Researcher: The target is a CBS domain-containing protein from Gammaproteobacteria: MKHLQLFRANNANHLARPVAMGALSTRDSALEVFTDFHTSPALIVNASLSALQAESMMKTAHVRLKIVVDKGERVVGVVSLDDLSNQEVIKRISQGFDRSELKVADFMRPLSALKAFSWSELQDASIQDVIDSLEHSGQQHCLVVDRKEQEIRGIISASDIARKLKLPIDIHSESNFARISHVIYQQINPQRSLVNSA

The starting design is a 77-residue minibinder: SVDKWPDQSPMGNPPGLTVEEQIQRYEESIRAAKAELERLQNAPDAGSPKNIRKIEDTKLQIKQLTRELKMLIDYNQ

Backbone model:
């Protein structure tokens, strides 16, 4: 049993401040920015579902992206709210497509257009390694594949990295790994971005 | 706003929504989809290829919304 000792507080004159919870740096493990489908089941949408219904479901779920599957729940791609934007729909309508016949598959990024990291390599990677590897890929998303289990283990997105690192990036515009890399470079080397410091 | 939403989350938890509000949004979406399914099934052209596809799509929508609602409820227990 221990009684707490009291003392006079006159030697402490500074307030503690909140520790920045969730503050990440690019030297932290890539697993900090990885969406792991083993810990949170993927939110999915069927490729044959209408684009309007899929957008509605994403807004209901408050997510910007869904994994696209076929009738057998095999992954065939990914689709984002940006992919389903009014601008993208208008482009298809202007090409002669009927709005009611537009499907997720017409807007998705197919699996063949996506790149992947192996799960085994990602476990030893930093966030910076991910950004560097994807900087020139033109990708907004990258899958993580467990080659041993032959499954899609998760996904990494430029927009999620930007949010978790608290980068000043407009997510409504093109958020890709090149943009992420550029913003990080400016934060690390602010004196190189200064001009005419006279 | 939508630019603050994560790409994936079973919670779909943007700033300013409570779990109860999110549950209500799913329940309203499911109710609306079930009403649409009933309308399609009772339509004079329910047997047309276009309406058969809409019926199947709406059934899939209900199934997936229900699964997501269950995930949301289970996460908060």
């Amino acid at each position: 049993m221990k009684h707490l000792q009291l003392f006079r507080a006159n030697n402490a004159n500074h307030l503690a401040r909140p520790v920045a919870m969730g503050a990440l740096s690019t030297r932290d493990s890539a697993l900090e920015v990885f969406t792991d489908f083993h810990t949170s089941p993927a939110l999915i949408v069927n490729a044959s579902l209408s684009a309007l219904q899929a957008e509605s479901m994403m807004k209901t779920a408050h997510v910007r992206l869904k994994i696209v599957v076929d009738k057998g729940e095999r992954v065939v791609g990914v689709v984002s709210l940006d992919d389903l934007s009014n601008q993208e729909v208008i482009k298809r309508i202007s090409q002669g497509f009927d709005r009611s016949e537009l499907k997720v598959a017409d807007f998705m990024r197919p699996l063949s257009a996506l790149k992947a990291f192996s799960w085994s390599e990602l476990q030893d990677a930093s966030i910076q390694d991910v950004i560097d590897s994807l900087e020139h890929s033109g990708q907004q998303h990258c899958l993580v594949v467990d080659r041993k289990e032959q499954e899609i283990r998760g996904i990494i997105s430029a927009s999620d990295i930007a949010r978790k690192l608290k980068l000043p990036i407009d997510i409504h515009s093109e958020s890709n790994f090149a943009r992420i890399s550029h913003v990080i470079y400016q934060q690390i080397n602010p004196q190189r971005s200064l001009v005419n410091s006279a | 706003s939508v630019d603050k939403w994560p790409d994936q989350s079973p919670m779909g938890n943007p700033p300013g929504l409570t779990v109860e509000e999110q549950i209500q949004r799913y329940e309203e979406s499911i109710r609306a989809a079930k009403a649409e399914l009933e309308r399609l099934q009772n339509a004079p052209d329910a047997g047309s290829p276009k309406n058969i596809r809409k019926i199947e799509d709406t059934k899939l929508q209900i199934k997936q919304l229900t699964r997501e609602l269950k995930m949301l409820i289970d996460y908060n227990q």

Where do they meet?

Modeller: The binder's N-terminal loop runs along target H62 to L65 and reaches R163. Its first helix meets target T60, and its second crosses target L43, N46 and M57. All structures and binding changes here are computed, not measured.

Researcher: The first variant combines W5Y and P6E. Binder W5 lies against target K59, H62 to R64, and L81, while P6 shares a backbone hydrogen bond with target R64. Is it worse at binding than the starting design?

Modeller: Yes, it is predicted to be far worse, with no reliable placement on the target. A smaller ring or the loss of proline's rigidity could unsettle the loop, but their effects can't be separated.

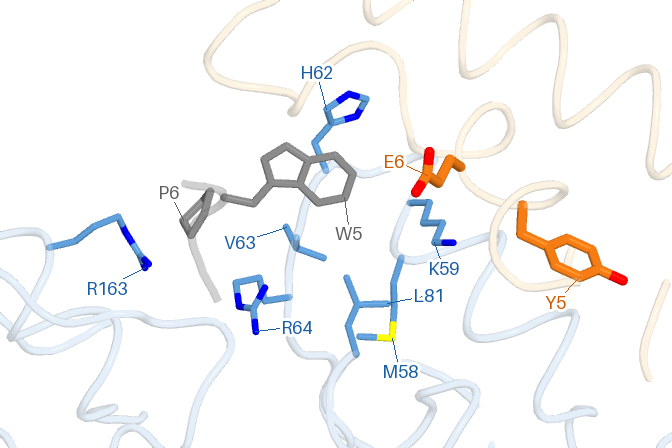
W5Y and P6E overlaid on the earlier pose near target H62, R64 and R163, with old side chains gray, new ones orange and target residues blue. Here and below, any dashes link polar atoms that lie close in one sampled model; the text follows the consensus of the predictions, so the two can differ.

Researcher: Binder K4 only grazes target R163. How does K4R bind compared with the incumbent, our best design so far?

Modeller: Much more weakly, the prediction says. The arginine brushes target I171, and binder Q8, R25 and D57 each lose a contact. A bulkier positive group may sit poorly near target R163.

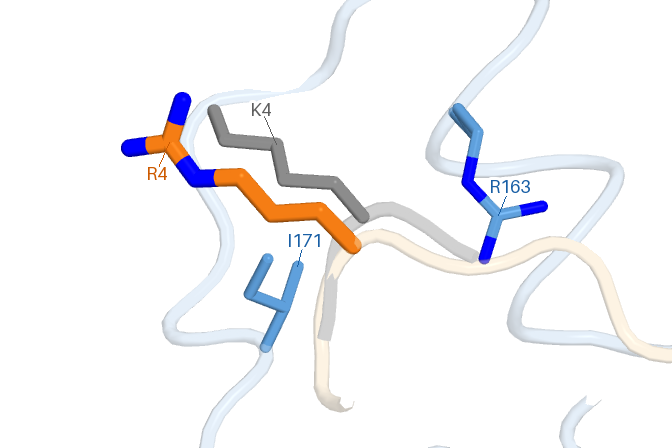
K4R with target R163 and I171.

Researcher: If that same lysine became aspartate, K4D, would the binder lose grip?

Modeller: No, its predicted grip tightens, making this the incumbent. D4 still only grazes target R163, but binder D3 and M11 gain hydrogen bonds to target H172 and S40. A negative charge probably suits the nearby arginine better, even without a salt bridge.

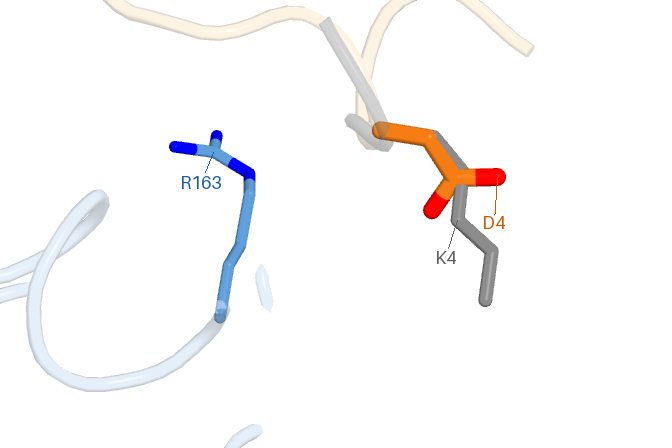
K4D with target R163.

Researcher: Binder L60 rests against target N46. Would L60V disrupt binding?

Modeller: No, modelled binding looks undisturbed, and the incumbent stays. Valine meets target L49 instead, so one contact may simply stand in for another.

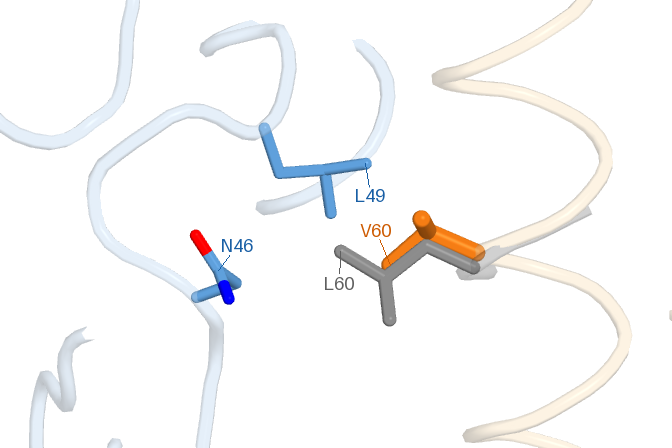
L60V with target N46 and L49.

Researcher: Now L60V comes with P6I, replacing the proline whose backbone bonds to target R64. Does the pair improve complementarity?

Modeller: No, predicted binding worsens greatly, and the pose becomes uncertain. Since L60V alone is neutral, P6I is the likely cause. Proline may hold the loop in shape for backbone pairing.

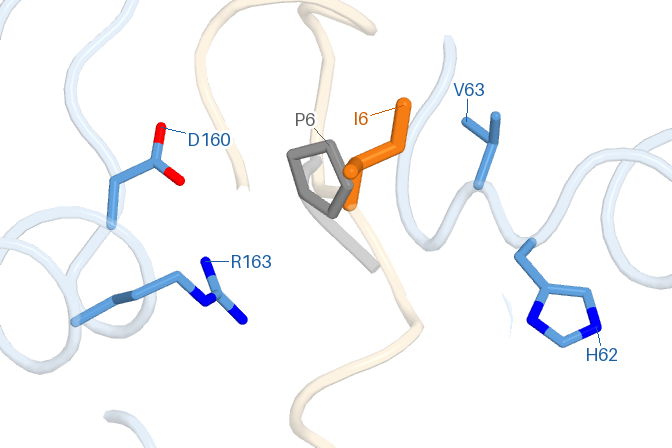
P6I with target H62, V63, D160 and R163.

Researcher: D4W replaces the binder aspartate at the fringe of target R163. Is this variant worse at binding?

Modeller: Yes, far worse in the prediction, and no dependable pose emerges. Given the lysine and arginine results, this position seems to prefer something small and acidic.

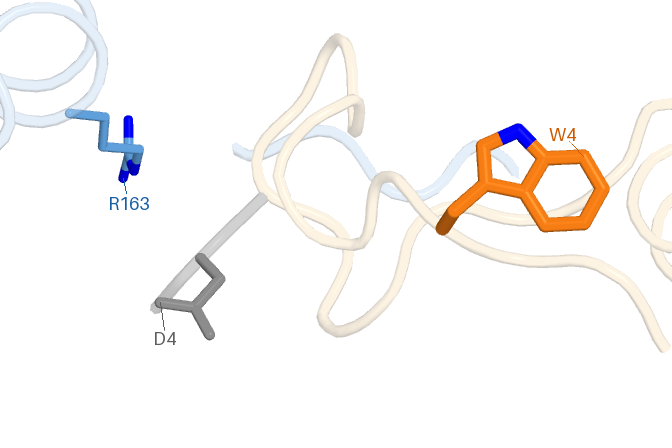
D4W overlaid on the earlier pose beside target R163.

Researcher: Binder L65 sits against target M57 and T60. How does L65W compare?

Modeller: It is expected to bind much more weakly. Tryptophan touches the same residues, but hydrogen bonds from binder S29 to target T60 and binder T58 to target Q53 disappear. Its bulk may push the helices out of position.

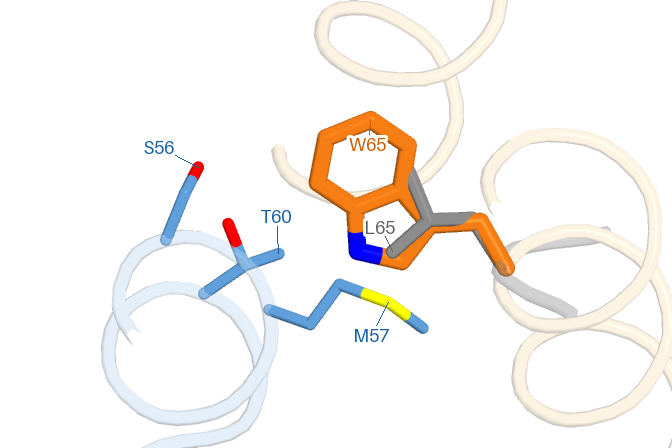
L65W with target S56, M57 and T60.

Researcher: Binder D3 touches target I171 and hydrogen-bonds to H172, while binder D57 skims target S48 to S50 and Q53. Would D3P with D57N loosen the grip?

Modeller: Yes, the predicted grip loosens sharply, leaving no credible pose. Proline cannot make aspartate's side-chain hydrogen bond, and asparagine removes a charge; either might matter.

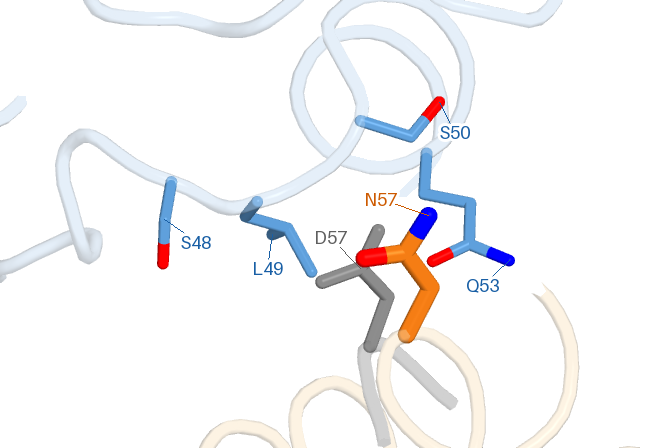
D57N with target S48, L49, S50 and Q53.

Researcher: W5Y returns, now with D7E. Binder W5 lies along target H62 to R64, and D7 hydrogen-bonds to target H141, S157, S159, D160 and L65. Would they disrupt binding?

Modeller: Yes, severely, according to the model, which cannot settle on a placement. Both replacements alter closely fitted loop residues, so neither can be singled out.

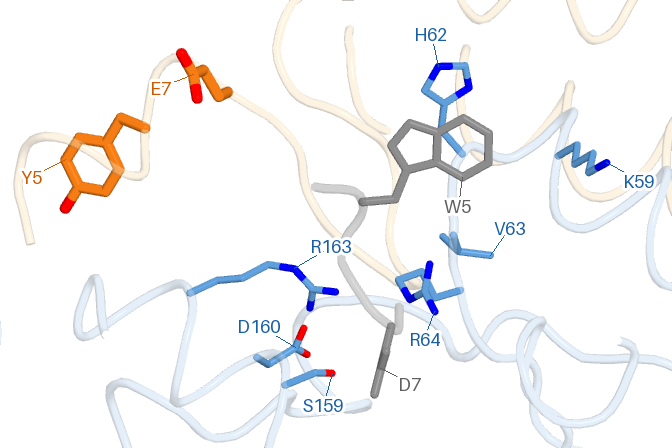
D7E and W5Y overlaid on the earlier pose near target H62, R64, S159 and D160.

Researcher: Binder M11 has a backbone hydrogen bond to target S40, and L60 meets target N46. Does M11I with L60A improve complementarity?

Modeller: No, predicted binding is essentially unchanged, so neither is kept. Isoleucine preserves the bond and adds contact with target P41 and L43, while alanine hardly reaches target L49. Either both positions are tolerant or a gain offsets a loss.

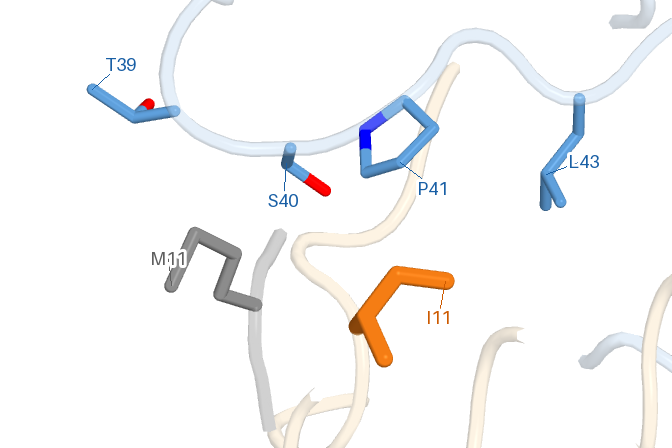
M11I with target T39, S40, P41 and L43.

Researcher: Take D7E with Q22K. Binder D7 has its polar network around target S157, and Q22 hydrogen-bonds to the backbone of target T60. Is that worse?

Modeller: Yes, computed binding is far worse. Glutamate keeps most of the network but loses the bond to target S157, and lysine shifts to target A61. Binder V2, D3 and Q8 also lose contacts. The longer acid may displace the loop, though Q22K could contribute.

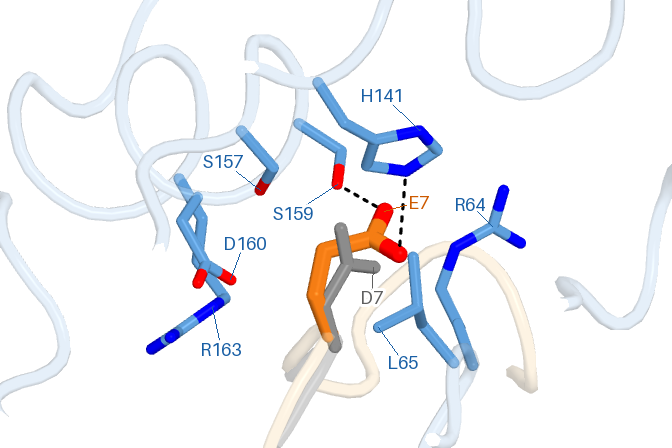
D7E with target L65, H141, S157, S159 and D160.

Researcher: Binder S9 makes a backbone hydrogen bond to target S40. Binder Q61 hydrogen-bonds to target Q53 and touches M57. How does S9A with Q61L bind?

Modeller: More tightly, by prediction, and both join the incumbent. Alanine makes only faint contact, leucine lies against target Q53 and M57, and binder Q64 gains contacts with target V45 and N46. Leucine plausibly suits the greasy methionine, but the credit belongs to the pair.

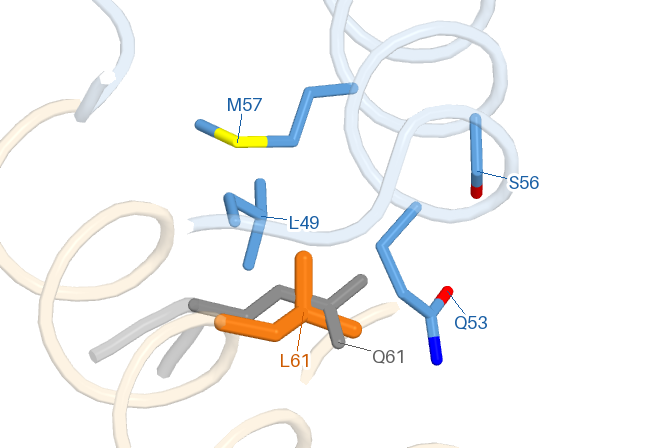
Q61L with target L49, Q53, S56 and M57.

Researcher: Binder P14 grazes target A61 and H62. Binder Q64 touches target V45, N46 and M57, hydrogen-bonding to the N46 backbone. Would P14A with Q64M lose grip?

Modeller: No, the modelled grip tightens, and both are carried forward. Alanine settles against target H62, while methionine gives up the hydrogen bond and adds target I44. A flexible nonpolar chain probably fits this largely hydrophobic patch, though neither replacement is tested alone.

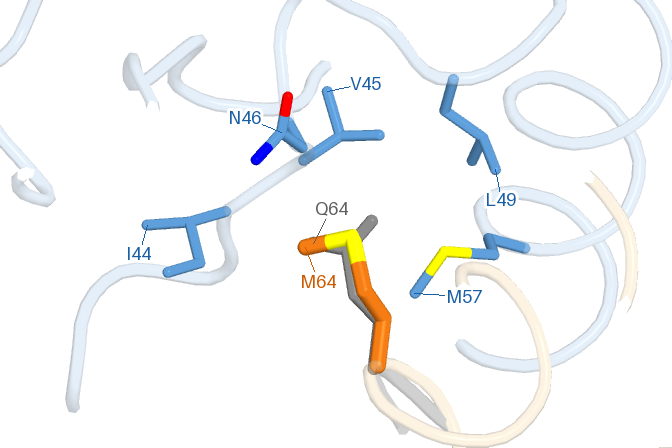
Q64M with target I44, V45, N46, L49 and M57.

Researcher: Binder E68 touches target L43 and forms a salt bridge with K66. Would E68M disrupt binding?

Modeller: Yes, predicted binding suffers badly. Methionine moves to target I44, and binder R25, Y26 and S29 lose contacts around target T60 to H62. The new nonpolar contact apparently cannot make up for the charge pair.

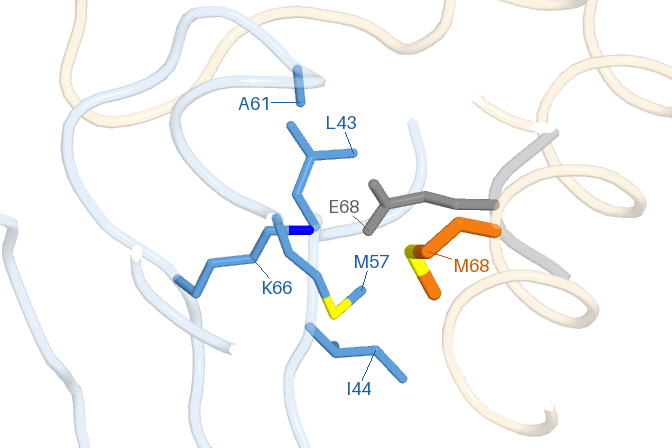
E68M with target L43, I44, M57, A61 and K66.

Researcher: Binder L61 and L65 both touch target M57, and L61 also meets Q53. Does L61W with L65T improve complementarity?

Modeller: No, computed binding is about level, and the incumbent stands. Tryptophan keeps the leucine's contacts and hydrogen-bonds to target S56 and the Q53 backbone, while threonine scarcely reaches target M57. A gain at one position may balance a loss at the other.

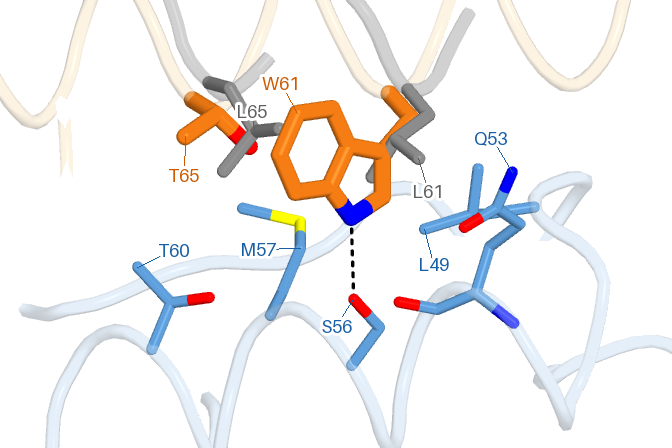
L61W and L65T with target L49, Q53, S56, M57 and T60.

Researcher: Binder P10 rests on target H62 and V63, and binder L65 on target M57. Is P10H with L65I worse?

Modeller: Yes, it is predicted to be worse. Histidine turns toward target T39 and S40, isoleucine stays on target M57, and binder R25, Y26 and S29 lose contacts. Leaving target H62 and V63 may be costly, but so may isoleucine's different branching.

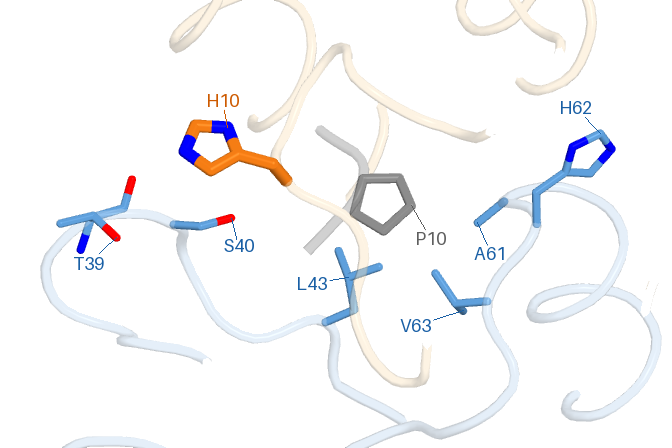
P10H with target T39, S40, H62 and V63.

Researcher: Binder A14 and L17 both lie against target H62. How does A14S with L17N bind?

Modeller: About as the incumbent does, in the prediction, so it is not adopted. Both polar residues largely let go of target H62, while binder R25 gains hydrogen bonds to it and to the T60 backbone. Those bonds may compensate.

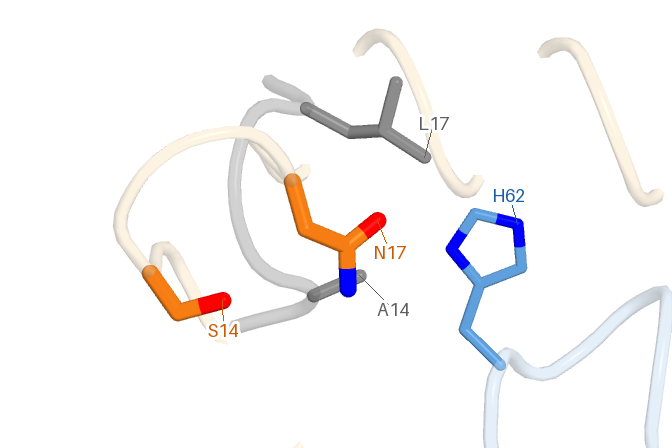
L17N and A14S with target H62.

Researcher: Binder L61 covers target Q53 and M57, and E68 pairs with target K66. Would L61A with E68L lose grip?

Modeller: Yes, the expected grip is far looser. Alanine no longer reaches target M57, and leucine only skims target L43 and K66. Losing the salt bridge could suffice, as E68M suggests, though the smaller residue at 61 may add to it.

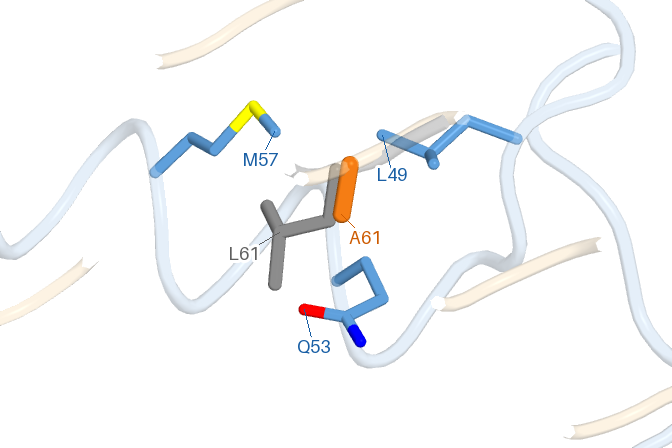
L61A with target L49, Q53 and M57.

Researcher: Which design comes out best overall?

Modeller: The one carrying K4D, S9A, P14A, Q61L and Q64M. It is predicted to bind far better than the start, with a confidently modelled interface: SVDDWPDQAPMGNAPGLTVEEQIQRYEESIRAAKAELERLQNAPDAGSPKNIRKIEDTKLLIKMLTRELKMLIDYNQ

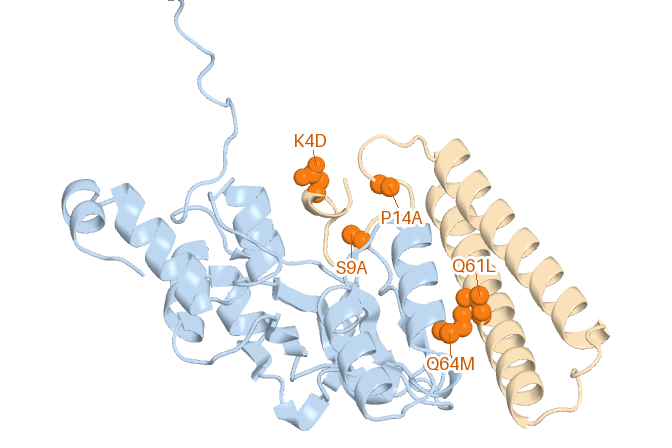
The whole final complex, with the target pale blue, the binder pale orange and side chains that differ from the start as orange spheres.

Researcher: What does this target want from a binder?

Modeller: The predictions favor a closely fitted N-terminal loop: binder W5 against target K59 and H62 to R64, a rigid P6 and a short acidic D7 pairing backbones with target R64 and L65, and D7 also bonding to target H141, S157 and S159. Every variant altering these positions fares much worse, although W5 and D7 are never changed alone. Beside target R163, binder position 4 does best with aspartate and poorly with arginine or tryptophan.

On the second helix, they favor nonpolar side chains at binder 61, 64 and 65 around target M57, with methionine at 64 also reaching target I44 and V45. Binder E68 is best kept acidic, facing target K66. Binder positions 11, 14, 17 and 60 look more forgiving. The things to avoid are reshaping the loop at 5 to 7, putting tryptophan at 65, and trading the salt bridge at 68 for a hydrophobic contact.